The target is the large ribosomal subunit protein uL24 from Bacteria.

Target sequence: MKIQKNDQIMVLAGKDKGKTGKVTAVYPAKDSVLVEGINVVKRHTKPSSKNPQGGILEIAKPIAASKVMVIDPTSGIPSRVSYTKTKDGKKERAFKPSRYAKVKKA

Starting design, a nanobody numbered sequentially from its first residue: QVQLVETGGGLVQAGGSLRLSCAASGNTFNIRDMGWYRQAPGKQRELVAAITSGGNISYADSVQGRFTISRDNAKNAVYLQMNSLTPEDTAVYFCNALEVSLSPGIDAVAYWGQGTQVTVSS

Predicted complex (target, then binder):
Amino acid sequence: MKIQKNDQIMVLAGKDKGKTGKVTAVYPAKDSVLVEGINVVKRHTKPSSKNPQGGILEIAKPIAASKVMVIDPTSGIPSRVSYTKTKDGKKERAFKPSRYAKVKKA
Amino acid sequence: QVQLVETGGGLVQAGGSLRLSCAASGNTFNIRDMGWYRQAPGKQRELVAAITSGGNISYADSVQGRFTISRDNAKNAVYLQMNSLTPEDTAVYFCNALEVSLSPGIDAVAYWGQGTQVTVSS
């Protein structure tokens, strides 16, 4: 999976389009990620002994990795991720600017 | 266009504190996120802290608990309180703003300040 825990990402589609957040967990088998403040859904809870009033609970759920893009920390913009090898043979992520994003110097 | 001006850098002894400030000016209507990145000599630039206009905050693991980011949306300003500084925090600190437009697609523009040096002596 190209996305790592602690990456900053931008949501490209759906109800959270344009929002950013930090990845708190990755789920490679499902190609999905959990992002702070993203994909929060409401769940109706029935009254129970532990929650006698019931009500609406807001739960953050994983979002498909295809719906987000990593923000390149060097450029500050959403970027596509690839891998290159370093001199040590380790994989290192490389970033290519998305066609959806531009960098302007102030 | 958006202009970003950083202040508050300087020299401090290890264990000390600094407060960075950054003000955005110009056409700031679509600024969604502001934050701080840093770049030490010979290293890649890295995220330090980010805050959205809605108040959602992210920190790099290396600064969690020591640094606090805050934002004044009325002034389009962002602040970084840096406590318990160590020599490893020595870097140029850059203010960053992300402008996002959702029509007709997503267009994102990053703005950067000129940077302010923070030097932590042992």
């Amino acid at each position: 999976m190209k996305i790592q825990k602690n990456d900053q990402i931008m949501v490209l589609a759906g109800k959270d389009k344009g929002k950013t957040g930090k990845v708190t967990a990755v789920y490679p088998a499902k190609d999905s990620v959990l992002v702070e403040g993203i994909n929060v859904v409401k769940r109706h809870t029935k009254p129970s002994s532990k929650n006698p009033q019931g009500g609406i609970l807001e739960i953050a759920k994983p979002i498909a990795a295809s719906k987000v893009m990593v923000i390149d920390p060097t450029s500050g913009i959403p970027s596509r991720v690839s891998y290159t090898k370093t001199k040590d043979g380790k994989k290192e992520r490389a970033f290519k600017p998305s066609r959806y994003a531009k960098v302007k110097k102030a | 266009q958006v202009q970003l001006v950083e202040t508050g850098g300087g020299l401090v002894q290890a264990g000390g504190s600094l407060r960075l400030s950054c003000a955005a000016s110009g056409n700031t209507f679509n600024i969604r996120d502001m934050g701080w990145y840093r770049q030490a000599p010979g290293k890649q630039r890295e995220l330090v802290a980010a805050i959205t206009s809605g108040g959602n905050i992210s920190y790099a693991d290396s600064v969690q608990g020591r640094f606090t980011i805050s934002r004044d949306n009325a002034k389009n300003a962002v602040y970084l309180q840096m406590n318990s500084l160590t020599p490893e925090d020595t870097a140029v600190y850059f203010c960053n703003a992300l402008e996002v437009s959702l029509s007709p697609g997503i267009d994102a523009v990053a703005y950067w300040g000129q940077g302010t040096q923070v030097t932590v002596s042992s």

Structures and outcomes alike are computed, not measured: each effect on binding is judged from how a structure prediction model rates the modelled interface.

The first design carries Asp33Gln/Ile106Leu. In the starting nanobody, Asp33 in CDR1 hydrogen-bonds to the target's Thr20 and rests against it, while Ile106 in CDR3 sits against the target's Met10, Leu12 and Lys17. The double mutant outperforms the start by a wide margin in silico and becomes the baseline. Gln33 now hydrogen-bonds to both Gln8 and Thr20 of the target, and Leu106 keeps its old neighbours and adds Tyr100. The longer, uncharged glutamine probably suits this polar patch, but the two mutations came together, so neither can claim the gain.

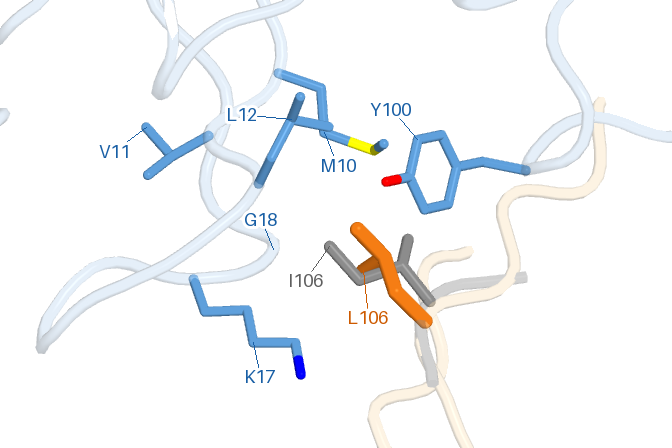
Ile106Leu in close-up, with the old side chain in gray, the new one in orange and target residues including Met10, Leu12, Lys17 and Tyr100 in blue. Here and below, any dashes link polar atoms that lie close in one sampled model; the text follows the consensus of the predictions, so the two can differ.

The second design adds Arg32Gln/Thr52Phe/Val109Tyr. Arg32 in CDR1 has only slight contact with the target's Gly18 and Thr20. Thr52 in CDR2 touches Thr20, and Val109 in CDR3 lies against Lys104. This design outperforms the baseline in silico and replaces it. Gln32 settles on Gly18, Phe52 covers Gln8, Thr20 and Gly21, and Tyr109 spans Lys102, Val103 and Lys104. The binder's Glu99 also gains a salt bridge with the target's Lys104, although Ala110 loses its backbone hydrogen bonds to Lys102 and Lys104. The larger aromatic side chains likely help by covering more surface, though the trial cannot separate the three mutations.

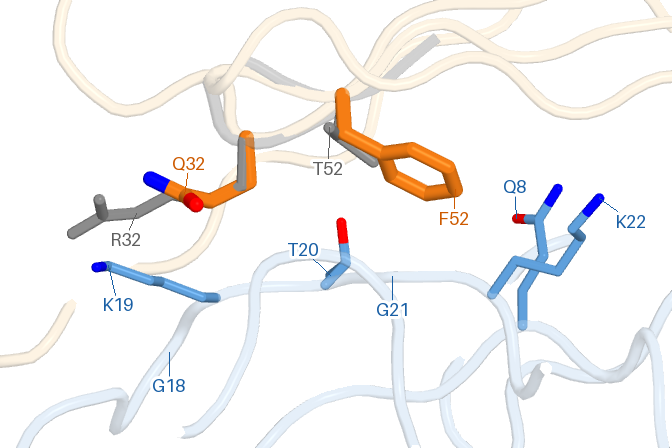
Arg32Gln and Thr52Phe beside target residues Gln8, Gly18, Thr20 and Gly21.

Next comes Asn56Asp/Leu98Phe. Asn56 in CDR2 sits against the target's Glu36; Leu98, at the start of CDR3, makes light contact with Thr20, Ile71, Gly76 and Pro78. In silico the design underperforms badly, and the baseline stays. The model no longer places the binder with any confidence, so there are no new contacts to read. Asp56 would put a negative charge near Glu36, a plausible source of repulsion, but Leu98Phe could equally be to blame.

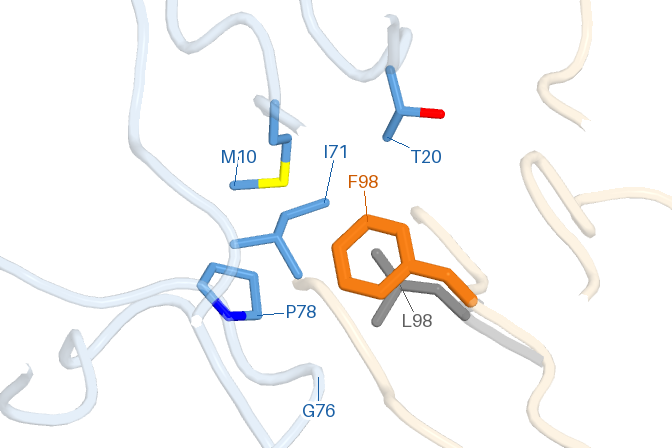
Leu98Phe beside target residues Thr20, Ile71, Gly76 and Pro78.

Gln32Tyr tests CDR1 by itself. In the baseline, Gln32 lies against the target's Gly18. The tyrosine version falls far short of the baseline in silico and is dropped, with no trustworthy placement of the binder. Because this is a single mutation, the loss belongs to it. A bulky, rigid ring may simply fit poorly where a slimmer, flexible side chain is accommodated.

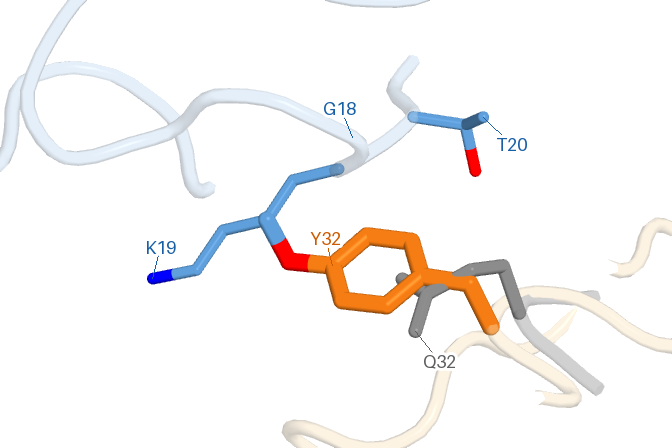
Gln32Tyr beside target residues Gly18, Lys19 and Thr20.

The following design combines Leu98Arg/Leu106Ala/Tyr109Phe, all in CDR3. Leu98 has its light contacts with Thr20, Ile71, Gly76 and Pro78; Leu106 covers Met10, Leu12, Lys17 and Tyr100; Tyr109 lies along Lys102, Val103 and Lys104. The triple mutant underperforms by a wide margin in silico, and the baseline is unchanged. Again the model commits to no binding arrangement. Alanine at 106 removes much of a nonpolar side chain facing nonpolar target residues, a likely cost, but its share cannot be isolated.

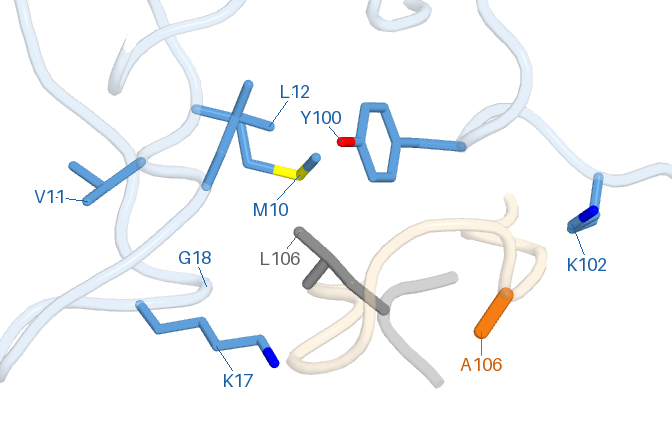
Leu106Ala, laid onto the earlier design's pose, beside target residues Met10, Leu12, Lys17 and Tyr100.

Leu98Thr changes only the residue with those light contacts to Thr20, Ile71, Gly76 and Pro78. What should a smaller, more polar side chain do here? In silico, this design does far worse than the baseline, which stands. The predicted complex loses its confident placement. Such slight contacts do not explain so large a drop; perhaps Leu98 matters more for supporting the CDR3 loop than for touching uL24.

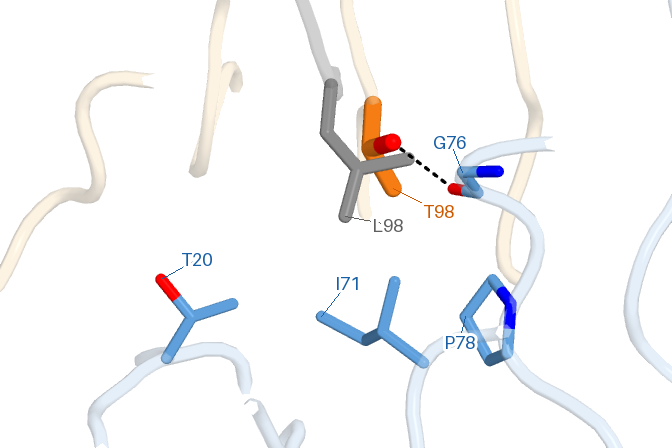
Leu98Thr beside target residues Thr20, Ile71, Gly76 and Pro78.

Phe52Trp/Asp107Phe/Tyr109Val alters CDR2 and CDR3 together. Phe52 covers the target's Gln8, Thr20 and Gly21, Asp107 sits against Lys102, and Tyr109 touches Lys102, Val103 and Lys104. The design is far weaker than the baseline in silico, so it is not kept. This time the model does give a readable interface. Trp52 retains its neighbours and adds hydrogen bonds to Thr20, and Phe107 reaches Tyr100, Ala101 and Lys102. But Val109 loses Val103, and Glu99 loses its salt bridge with Lys104. Losing that charge pairing may outweigh the new contacts, whichever mutation causes it.

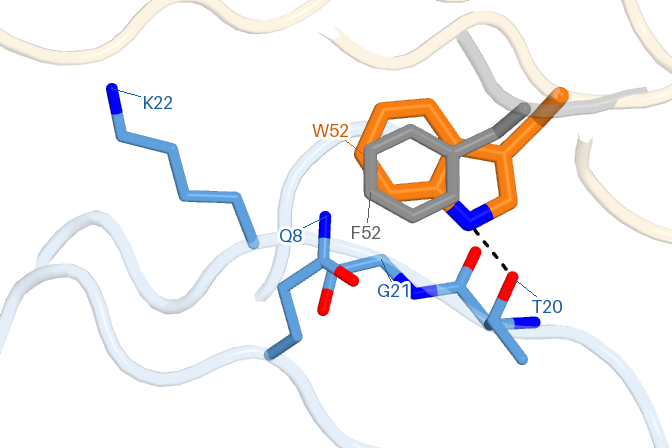
Phe52Trp beside target residues Gln8, Thr20, Gly21 and Lys22.

Ala50Leu is a single mutation in CDR2, where Ala50 only grazes the target's Gln8. The leucine design outperforms the baseline in silico and takes its place. Leu50 now sits firmly against Gln8. There are costs elsewhere: Gln33 gives up its hydrogen bond to Gln8 but keeps the one to Thr20, and Ala108 loses contact with Met10. The larger nonpolar side chain probably fills space that alanine leaves open.

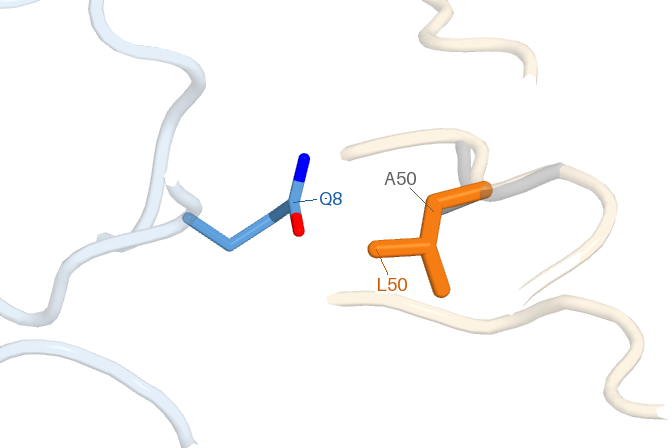
Ala50Leu beside target residue Gln8.

On this new baseline, Gln33Ser/Leu98Tyr changes CDR1 and CDR3. Gln33 hydrogen-bonds to the target's Thr20, and Leu98 lightly touches Thr20, Ile71 and Gly76. The pair underperforms severely in silico, leaving the baseline in place, and no confident arrangement emerges. Serine is shorter than glutamine and may not reach Thr20, but the change at 98 could account for the loss just as well.

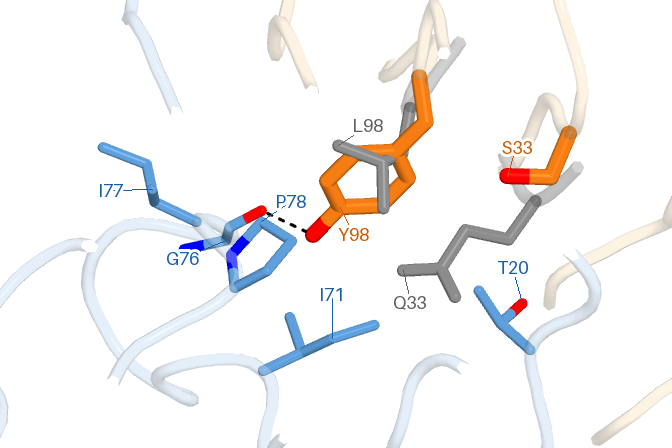
Gln33Ser and Leu98Tyr beside target residues Thr20, Ile71, Gly76 and Pro78.

Leu98Phe now appears alone, replacing a leucine that lightly touches Thr20, Ile71 and Gly76. It too lands far below the baseline in silico and is discarded, with the binder's placement again uncertain. Phenylalanine is nonpolar like leucine, so greasiness alone is not enough; its larger, flat ring may not fit the space.

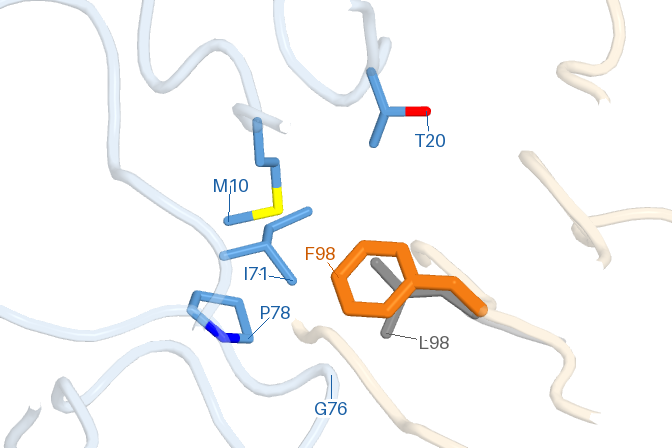
Leu98Phe beside target residues Met10, Thr20, Ile71, Gly76 and Pro78.

Val100Pro is a single CDR3 mutation. Val100 lies against the target's Met10 and Gly18. The proline design underperforms heavily in silico, so the baseline remains, and the model finds no arrangement it trusts. Proline restricts the backbone, which may prevent the loop from taking the shape that its contacts need.

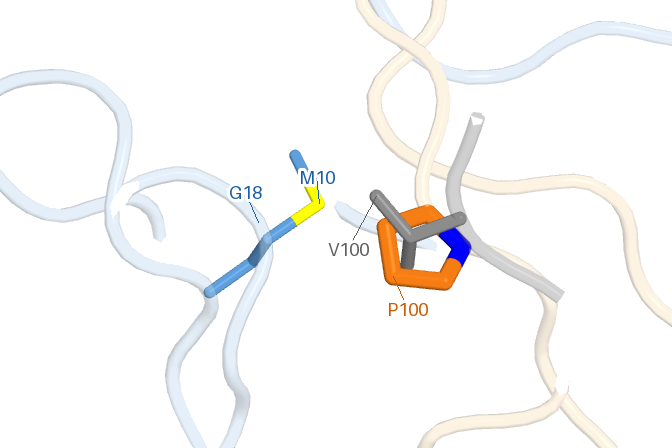
Val100Pro, laid onto the earlier design's pose, beside target residues Met10 and Gly18.

Ser58Pro/Leu98Phe/Tyr109Val spreads across two loops. Ser58 in CDR2 hydrogen-bonds to Gln8 and touches Lys22; Leu98 has its slight contacts with Thr20, Ile71 and Gly76; Tyr109 covers Lys102, Val103 and Lys104. In silico the combination is much worse than the baseline and goes no further. No reliable interface is predicted. Leu98Phe alone does comparable damage on this same baseline, so the trial says little about the other two.

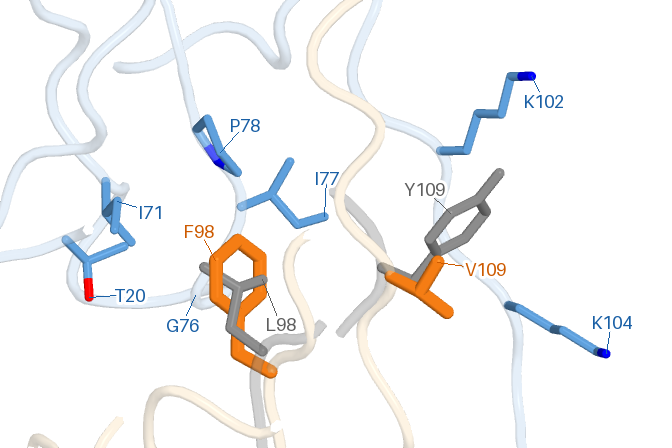
Leu98Phe and Tyr109Val beside target residues including Thr20, Ile71, Gly76, Lys102 and Lys104.

Ser58Gln/Ala108Leu enlarges two side chains. Ser58 hydrogen-bonds to Gln8 and touches Lys22, while Ala108 in CDR3 sits on Pro78 and shares backbone hydrogen bonds with Tyr100 and Lys102. The design underperforms the baseline by a wide margin in silico and is set aside. The binder shifts on the target: Gln58 turns to Pro73, Leu108 meets Met10, Pro78 and Ala101, Gln33 loses Thr20, and Leu50 loses Gln8. The added bulk may force this shift, but either mutation could be responsible.

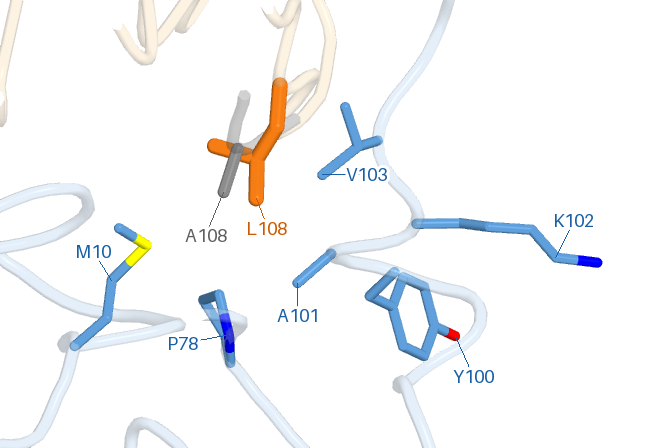
Ala108Leu beside target residues Met10, Pro78, Tyr100, Ala101 and Lys102.

Leu102Thr replaces a CDR3 leucine that lies against the target's Lys17. In silico it performs on a par with the baseline, which is kept. Thr102 still touches Lys17, and the backbone of the binder's Gly105 gains a hydrogen bond to that same lysine. Preserving the Lys17 contact may be why the smaller, more polar side chain is tolerated.

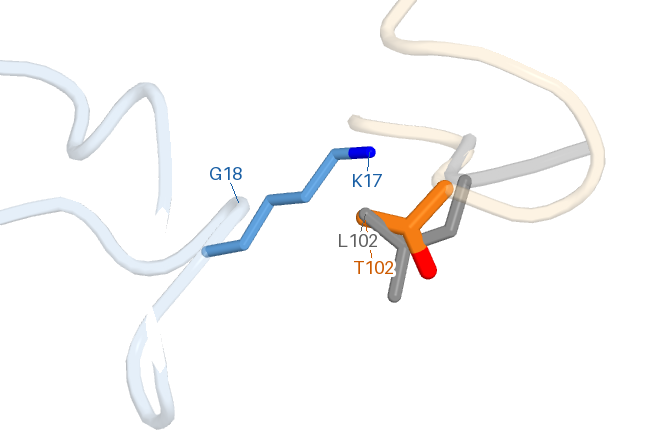
Leu102Thr beside target residues Lys17 and Gly18.

Leu106His/Asp107Tyr revisits the middle of CDR3. Leu106 covers Met10, Leu12, Lys17 and Tyr100 of the target, and Asp107 sits against Lys102. The design trails the baseline badly in silico and is rejected. His106 retains only a glancing contact with Tyr100, Tyr107 moves onto Tyr100, and the salt bridge between Glu99 and Lys104 disappears. Polar histidine is probably a poor substitute for leucine beside Met10 and Leu12, though Asp107Tyr may share the blame.

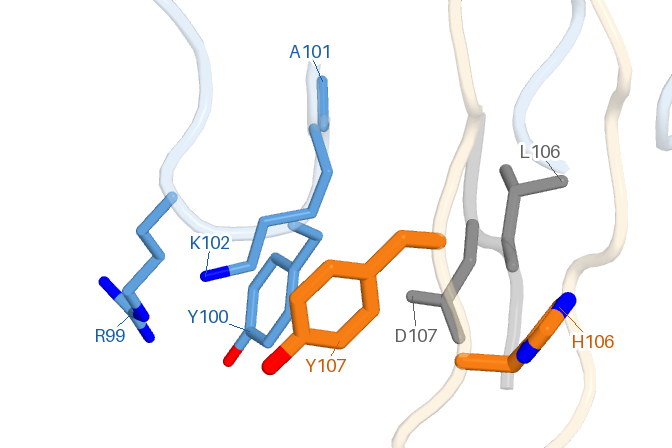
Leu106His and Asp107Tyr, with the old binder laid onto the new pose, beside target residues Tyr100, Ala101 and Lys102.

Gln32Arg/Met34Arg puts two positive charges in CDR1. Gln32 lies against the target's Gly18; Met34 has no steady contact with the target. In silico the design neither outperforms nor underperforms the baseline to any meaningful degree, and the baseline is retained. Arg32 only skims Gly18 and Thr20, and Arg34 still makes no steady contact. With so little of the interface disturbed, a neutral result is unsurprising.

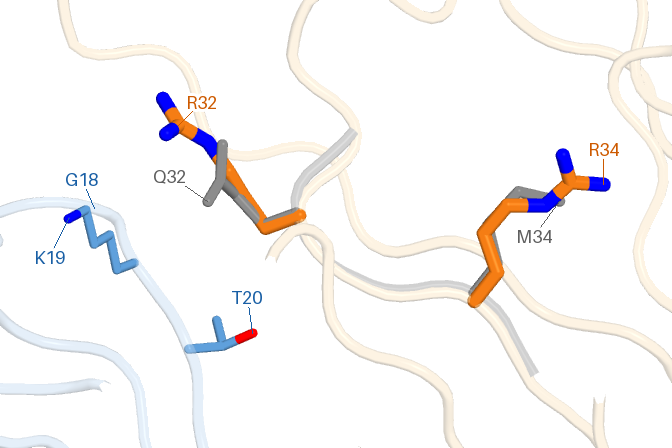
Gln32Arg and Met34Arg beside target residues Gly18, Lys19 and Thr20.

Phe52Tyr/Asn56Thr/Leu98Arg again joins CDR2 to CDR3. Phe52 covers Gln8, Thr20, Gly21 and Lys22, Asn56 sits against Glu36, and Leu98 grazes Thr20, Ile71 and Gly76. The triple mutant underperforms drastically in silico, and the baseline holds. The model offers no confident placement. Arginine brings charge and length to a spot where leucine touches mostly nonpolar residues, a plausible problem, but the trial does not isolate it.

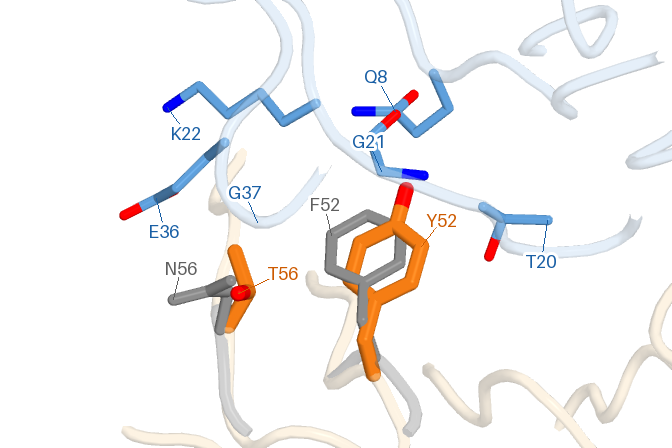
Phe52Tyr and Asn56Thr, laid onto the earlier design's pose, beside target residues Gln8, Thr20, Gly21, Lys22 and Glu36.

The overall best is therefore the design completed by Ala50Leu. It also carries Arg32Gln, Asp33Gln, Thr52Phe, Ile106Leu and Val109Tyr, and it outperforms the start by a wide margin in silico.

Final design: QVQLVETGGGLVQAGGSLRLSCAASGNTFNIQQMGWYRQAPGKQRELVALIFSGGNISYADSVQGRFTISRDNAKNAVYLQMNSLTPEDTAVYFCNALEVSLSPGLDAYAYWGQGTQVTVSS

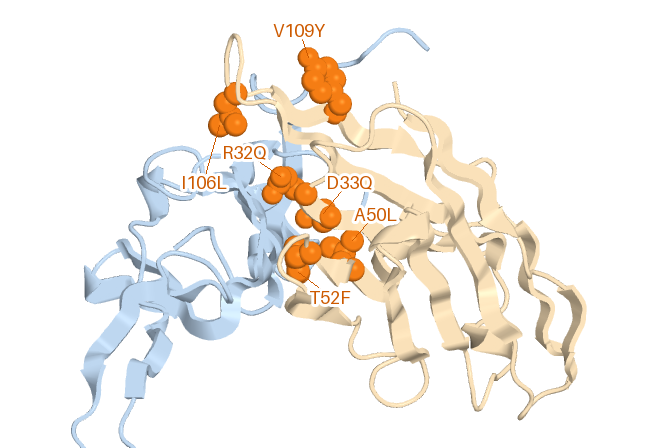
The whole final complex, with the target in pale blue, the binder in pale orange and the side chains that differ from the start as orange spheres.

What does this target want from a binder? The predictions favor a nonpolar CDR3 core, with Leu106 against Met10, Leu12 and Tyr100, and Val100 beside it; proline at 100 is best avoided. Around that core, uL24 presents lysines. Glu99 pairs with Lys104, Asp107 sits by Lys102, and Tyr109 spans both lysines. Both designs that replace Asp107 with an aromatic residue do much worse, but always alongside other changes.

In CDR2, leucine at 50 is the clearest gain, since it was tested alone. Phenylalanine at 52 belongs to a successful combination; tryptophan and tyrosine there appear only in failed ones, so their own effects remain open. In CDR1, glutamine at 33 offers a hydrogen bond to Thr20. Position 32 accepts glutamine or, in a paired test, arginine, but not tyrosine.

Leu98 is the position to leave alone: threonine and phenylalanine each fail there as single mutations, and every combination that changes it fails too. Position 102 is more forgiving, provided contact with Lys17 survives. The broader lesson is that a residue's visible contacts do not always reveal how much the predicted complex depends on it.